The target is a bacterial Calx-beta domain-containing protein, possibly a single domain of it, and the binder is a nanobody.

Target sequence: MYRKYALITGFSVGLGLGGSAVADEVADQVAAIPGAVEDVSIGGSWQEGDTTGAYRVVVTRTGNERVTARLFIQWIAYGSDGSASVRDSIEITELGDLGVDIVNLSTESDDDGLSVFVDTASDTEGAGATFELHVFSPSDYMFGPASN

Starting nanobody: EVQLVESGGGVVQPGRSLRLSCAASGFTFRDNYMHWVRQAPGKGLEWIGNIGYKDRTNYNPSLKSLVTISRDDSTNTLYLQMNSLRAEDTAIYYCARSKYFGPSMIYNFDGFDYWGKGTLVTVSS

Predicted complex (target, then binder):
């Protein structure tokens, strides 16, 4: 059984009818996310004075025979009106330079910042290495293999 | 200004133990990888190991049973404990700093952004 609700308007006179303009903007923004962006997740929270926010963890993947990943950390700041903005965005270039895929990650946050534990895969034998990332600020992080 | 100053070197008999120190200043000590690297006479640099976030350590597999790396964040001091010293342990011992540690740094030392001047250890009877 079909219901037809086109009776409200026969035309889209304004290219942005009022009720749909906000929904179209968000939908258009989501559609514009590059296809290489495969994972977007919240990795924890931060606070600086009265400002609160979240760590957003972004993984991109490219390739077909050899999948390689890149890892990005973003500081999302929350406004008092409920808005969210990207205050800072960095790439962990040491990971990208390894030319490996990310097969799993986990995060935790504390007063020092964000920690990310990354399971990788590559073409080499030995089931992929595990790395640890410790992010203190947009310009200050440590990256290396998980301790042996 | 970042400074790294090694001490504790000298002449020691085979079979003995020795502890080296590296006094660090000018940076947030606990937020960096701190490394020990040595150079034997006529040889290239050899990475010994490091200590990183929350004092987790990594060692050169060939040296792991012979050395221990530790640090004291309250005094900004890095330590290298060496046991059962042998003649081949004769070398200049350096401490070094990095923000990154990865497989290439074991053979490519360009990633160490600050180095000490080194302390000489001579193992001889």

Numbering runs sequentially along each chain, without an antibody scheme. The site on the target consists mainly of strands and loops, where the hydrophobic Phe136, Met142, Phe143 and Pro145 lie alongside the acidic Asp110, Asp112, Glu132 and Asp140. The starting nanobody meets it with all three complementarity-determining regions (CDRs). All structures here are predictions, and every outcome is computed from them rather than measured. Each variant is made from the best design so far, the incumbent, and compared with it.

With Asn32→Tyr in CDR1, the modelled interface is essentially unchanged. The asparagine only grazes target Met142, so there is little contact to lose. The variant yields no reliable pose to show where the ring goes, and the starting design remains the incumbent.

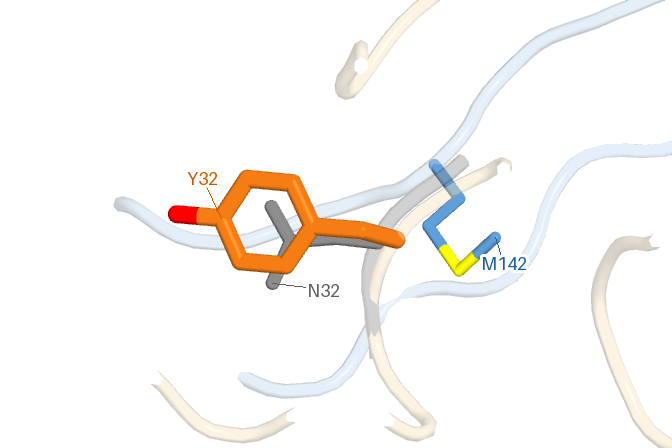
Binder Asn32→Tyr beside target Met142, with the old side chain in gray, the new one in orange and the target residue in blue. These views use one predicted model apiece and draw its polar contacts as dashes; only those that persist from model to model count as bonds in the text.

The modelled interface deteriorates with Gly52→Arg in CDR2. The glycine lies just within reach of target Met142, and a long, charged side chain may not fit in its place. Crowding is only an inference, since the variant cannot be placed with confidence. Glycine stays.

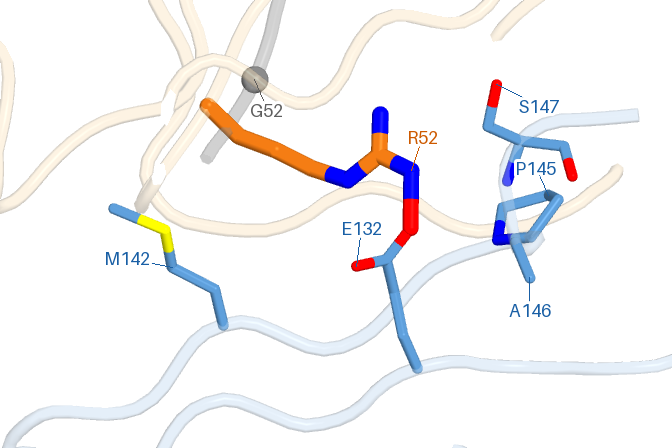
Gly52→Arg with target Glu132, Met142, Pro145, Ala146 and Ser147.

Lys99→His, in CDR3, also makes the modelled interface deteriorate. The lysine holds the target in two ways: its side chain forms a salt bridge with Asp140, and its backbone hydrogen-bonds to that of Phe143. Histidine, shorter and mostly neutral, probably cannot replace the bridge, although there is no dependable pose to confirm this.

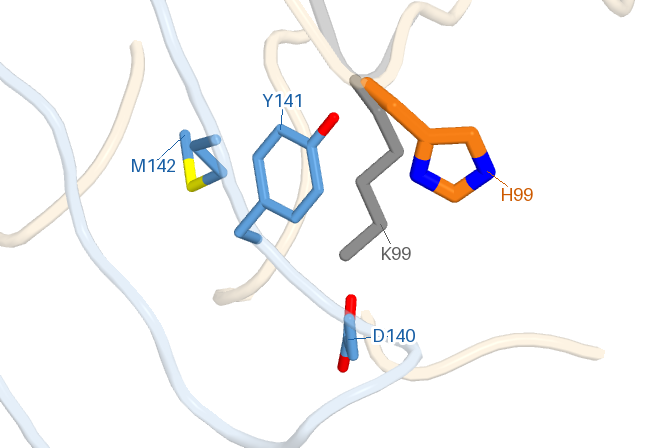
Lys99→His with target Asp140, Tyr141 and Met142.

Under Lys99→Val, the modelled interface again deteriorates. The pose is likewise uncertain, but a short, branched hydrocarbon has no charge to offer target Asp140. The incumbent keeps its lysine.

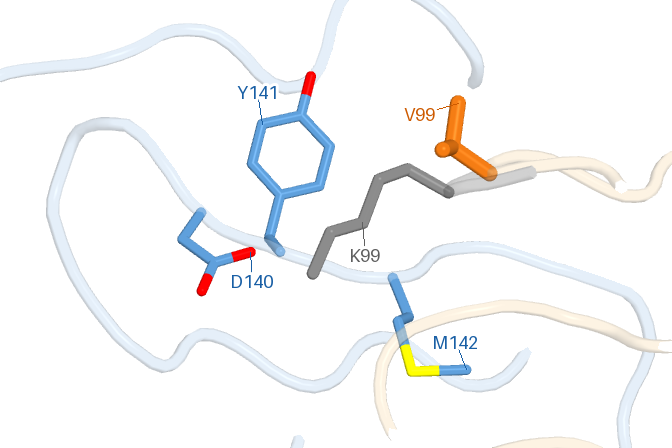
Lys99→Val near target Asp140, Tyr141 and Met142.

Asp31→Arg, in CDR1, improves the modelled interface greatly. The aspartate rests against target Phe136 but brings its negative charge close to Asp140. Arginine keeps the Phe136 contact and forms salt bridges with target Asp112 and Asp140. In CDR2, binder Tyr53 now leans on target Asp112, and binder Lys54 pairs with target Asp110. Turning repulsion into attraction at an acidic patch is the likely source of the gain, and this variant becomes the incumbent.

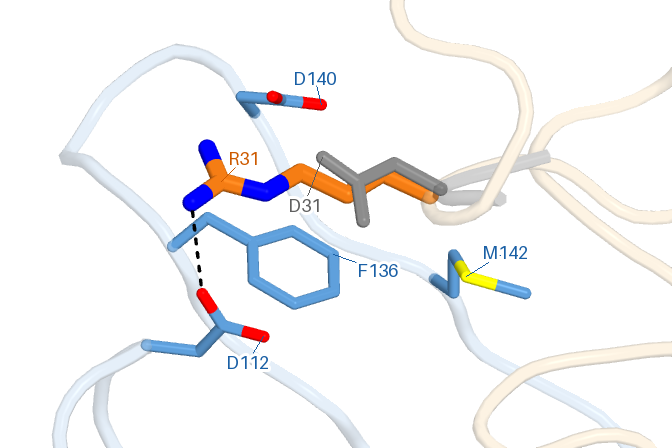
Asp31→Arg among target Asp112, Phe136, Asp140 and Met142.

Next door, Asn32→Gln causes the modelled interface to deteriorate. The longer amide brushes target Asp140 as well as Met142, and binder Tyr53 gains a hydrogen bond to target Asp110. These contacts do not explain the decline. Asparagine is retained.

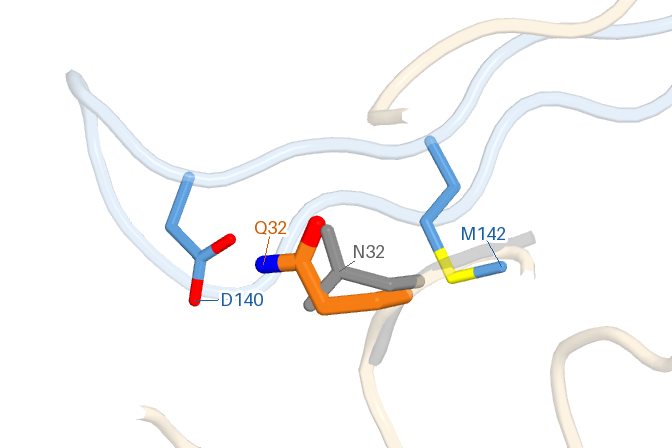
Asn32→Gln with target Asp140 and Met142.

With Ser104→Asp in CDR3, the modelled interface improves. Neither residue makes a lasting contact with the target, so the cause is not evident; an effect on the shape of the loop is one possibility. Asp104 joins Arg31 in the incumbent.

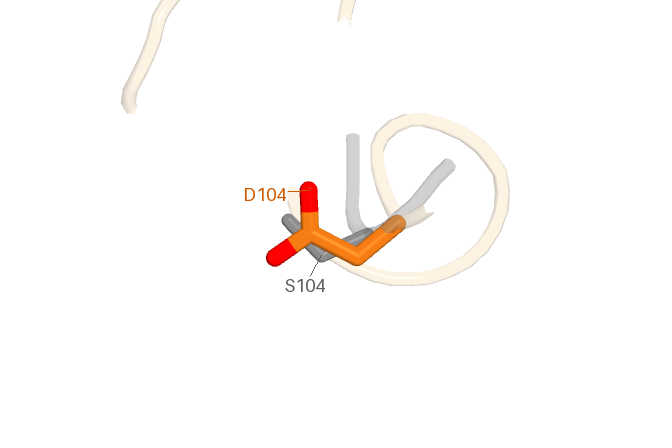
Ser104→Asp, with no target residue near enough to draw.

The modelled interface deteriorates sharply with Lys99→Ser, and the substitution is dropped. Serine preserves the backbone hydrogen bond to target Phe143 but loses the salt bridge to Asp140. This separates the lysine's two roles and suggests that the backbone bond alone is not enough.

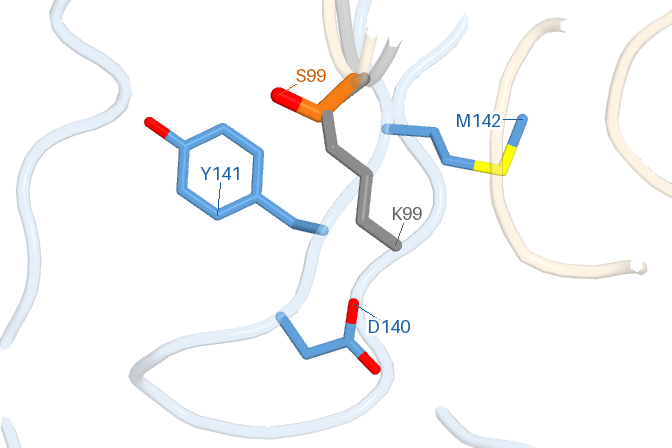
Lys99→Ser beside target Asp140, Tyr141 and Met142.

Met105→Ala, in CDR3, improves the modelled interface. Neither side chain engages the target consistently, but in CDR2 the backbone of binder Thr57 gains a hydrogen bond to target Ser147. Removing a long, flexible side chain may let the nanobody settle a little differently. Ala105 is carried forward with Arg31 and Asp104.

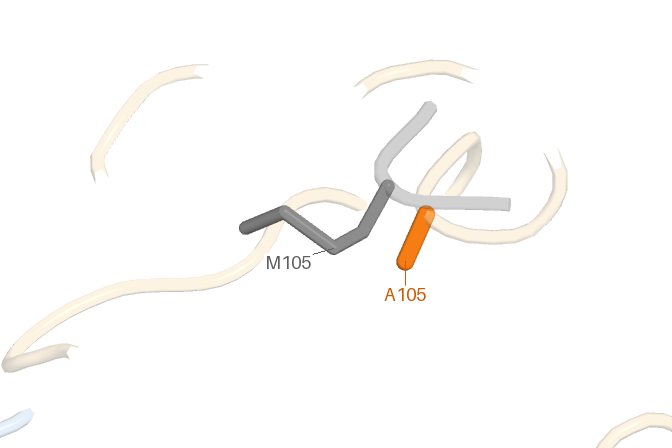
Met105→Ala, with no target residue within drawing distance.

On this background, Lys99→Leu makes the modelled interface deteriorate. Like serine, leucine keeps the backbone bond to target Phe143 and forfeits the bridge to Asp140. Hydrocarbon bulk apparently cannot stand in for a positive charge at the end of a long side chain, which histidine and valine also lack. Lysine stays.

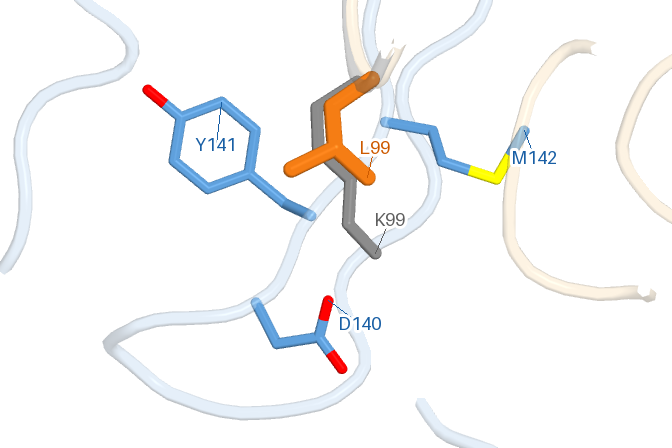
Lys99→Leu with target Asp140, Tyr141 and Met142.

The modelled interface holds level with Asp104→Asn. The amide, like the acid, has no regular partner on the target. Their near equivalence suggests that the earlier gain at this position does not depend on negative charge. The incumbent keeps Asp104.

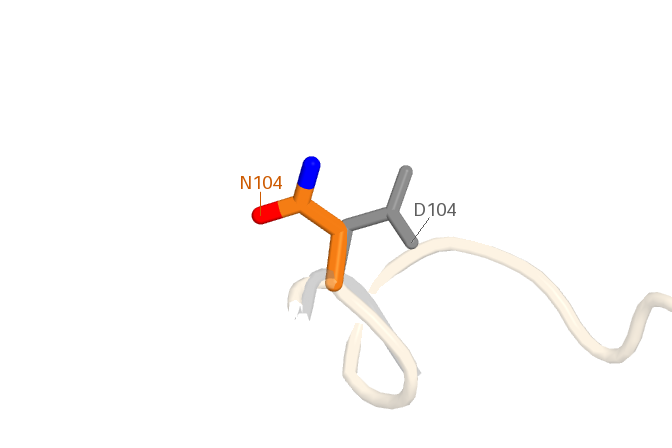
Asp104→Asn, with no target residue close enough to show.

Arg30→His, in CDR1, leaves the modelled interface much as it was. A salt bridge to target Asp112 gives way to a hydrogen bond with the same residue. A polar contact may suffice here because binder Arg31 also supplies Asp112 with a positive partner. Arg30 remains.

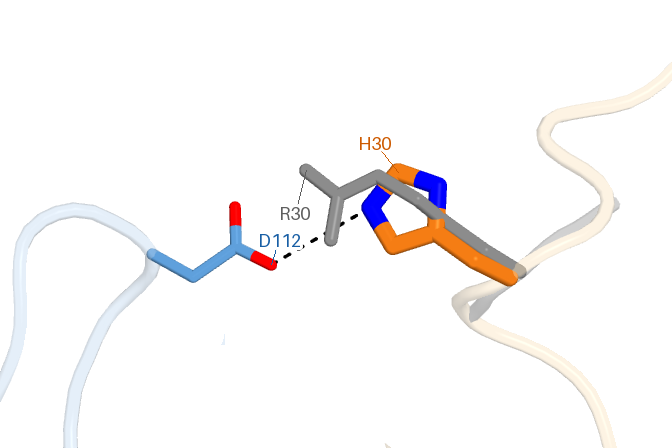
Arg30→His beside target Asp112.

With Arg56→Lys in CDR2, the modelled interface neither improves nor deteriorates appreciably. Both residues form a salt bridge with target Glu132 and lie against Ser147, so either cation seems to serve. The hydrogen bond from binder Thr57 to target Ser147 disappears without evident cost, which cautions against crediting it for the gain with Ala105. Arginine is kept.

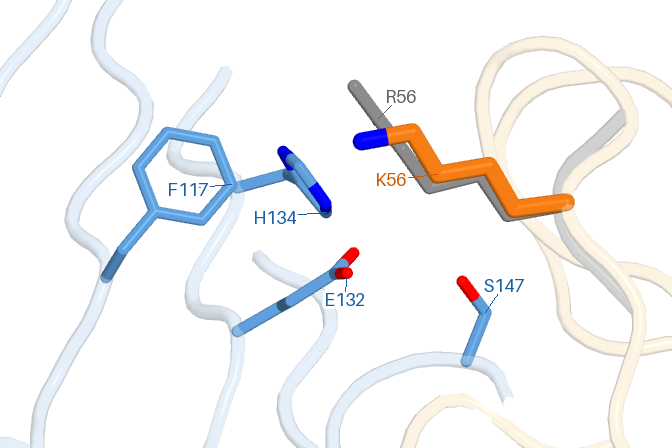
Arg56→Lys with target Phe117, Glu132, His134 and Ser147.

Pro103→Phe, in CDR3, makes little difference to the modelled interface. Proline sits against target Leu98 and Phe131, whereas phenylalanine keeps Phe131 and exchanges Leu98 for Ala129 and Pro145. One set of nonpolar contacts appears to be worth about as much as the other, and proline stays.

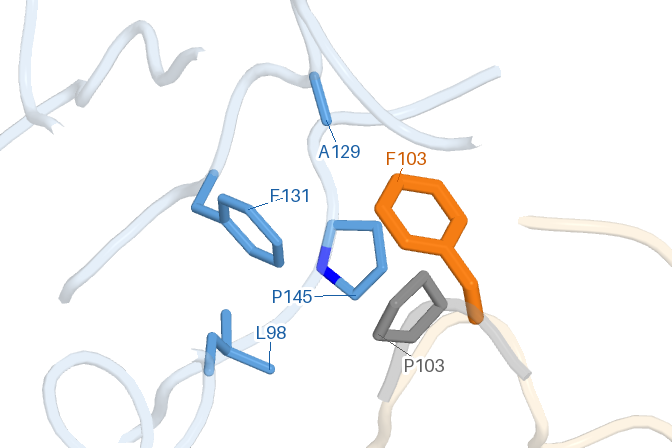
Pro103→Phe among target Leu98, Ala129, Phe131 and Pro145.

The modelled interface is also steady under Tyr100→Phe in the same loop. Either ring lies against target Glu94 and Phe143, which implies that the hydroxyl contributes little. The incumbent is unchanged.

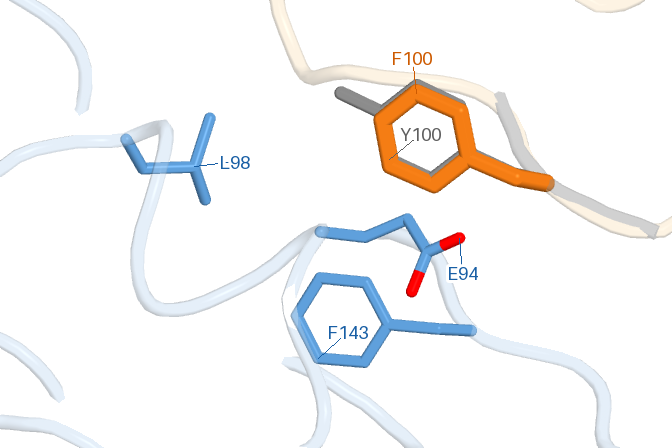
Tyr100→Phe with target Glu94, Leu98 and Phe143.

After Tyr53→Asn in CDR2, the modelled interface remains about the same. Tyrosine hydrogen-bonds to target Asp110 and Asp112 and nestles against Asp112, His134, Phe136 and Met142; asparagine retains only the His134 contact. Meanwhile binder Arg31 regains its salt bridge to target Asp140, which has lapsed in the incumbent. That may compensate in part, but the contacts do not fully explain why so large a loss is tolerated. Tyr53 is retained.

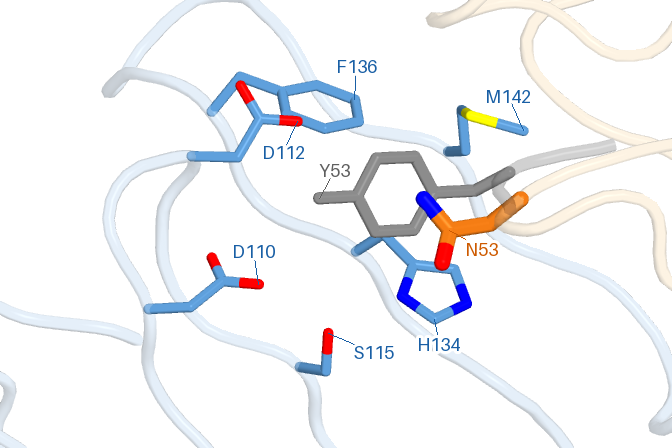
Tyr53→Asn with target Asp110, Asp112, Ser115, His134, Phe136 and Met142.

The best design overall carries Asp31→Arg/Ser104→Asp/Met105→Ala. Its modelled interface is greatly improved over the start and is predicted with confidence.

Final nanobody: EVQLVESGGGVVQPGRSLRLSCAASGFTFRRNYMHWVRQAPGKGLEWIGNIGYKDRTNYNPSLKSLVTISRDDSTNTLYLQMNSLRAEDTAIYYCARSKYFGPDAIYNFDGFDYWGKGTLVTVSS

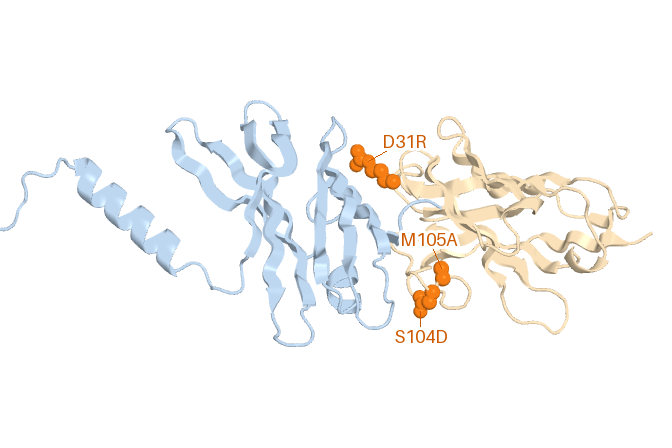
The whole final complex, with the target in pale blue, the binder in pale orange and the side chains that differ from the start as orange spheres.

The predictions favor a binder that brings positive charge to this target's acidic residues and aromatic rings to its hydrophobic ones. The clearest preferences are lysine at binder position 99, facing target Asp140, and arginine at 31, which lies on target Phe136 and pairs with Asp112 and, in some models, Asp140. Binder Lys54 meets target Asp110, position 56 can offer arginine or lysine to Glu132, and position 30 can offer arginine or histidine to Asp112.

Binder Tyr33, Tyr100 and Phe101 cover the target stretch from Met142 to Pro145, while the backbones of binder residues 99 and 101 hydrogen-bond to that of target Phe143. Binder residues 57 to 59 and framework Lys64 hold the target's terminal Asn148. Of these, only positions 99 and 100 are tested by substitution, so the roles of the others rest on the modelled pose alone. Phenylalanine is tolerated at 100 and 103, and asparagine at 53. Away from direct contact, the models prefer aspartate or asparagine at 104 and alanine at 105.

The predictions argue against aspartate at binder position 31, arginine in place of Gly52, glutamine at 32, and giving up the long, positively charged side chain at 99.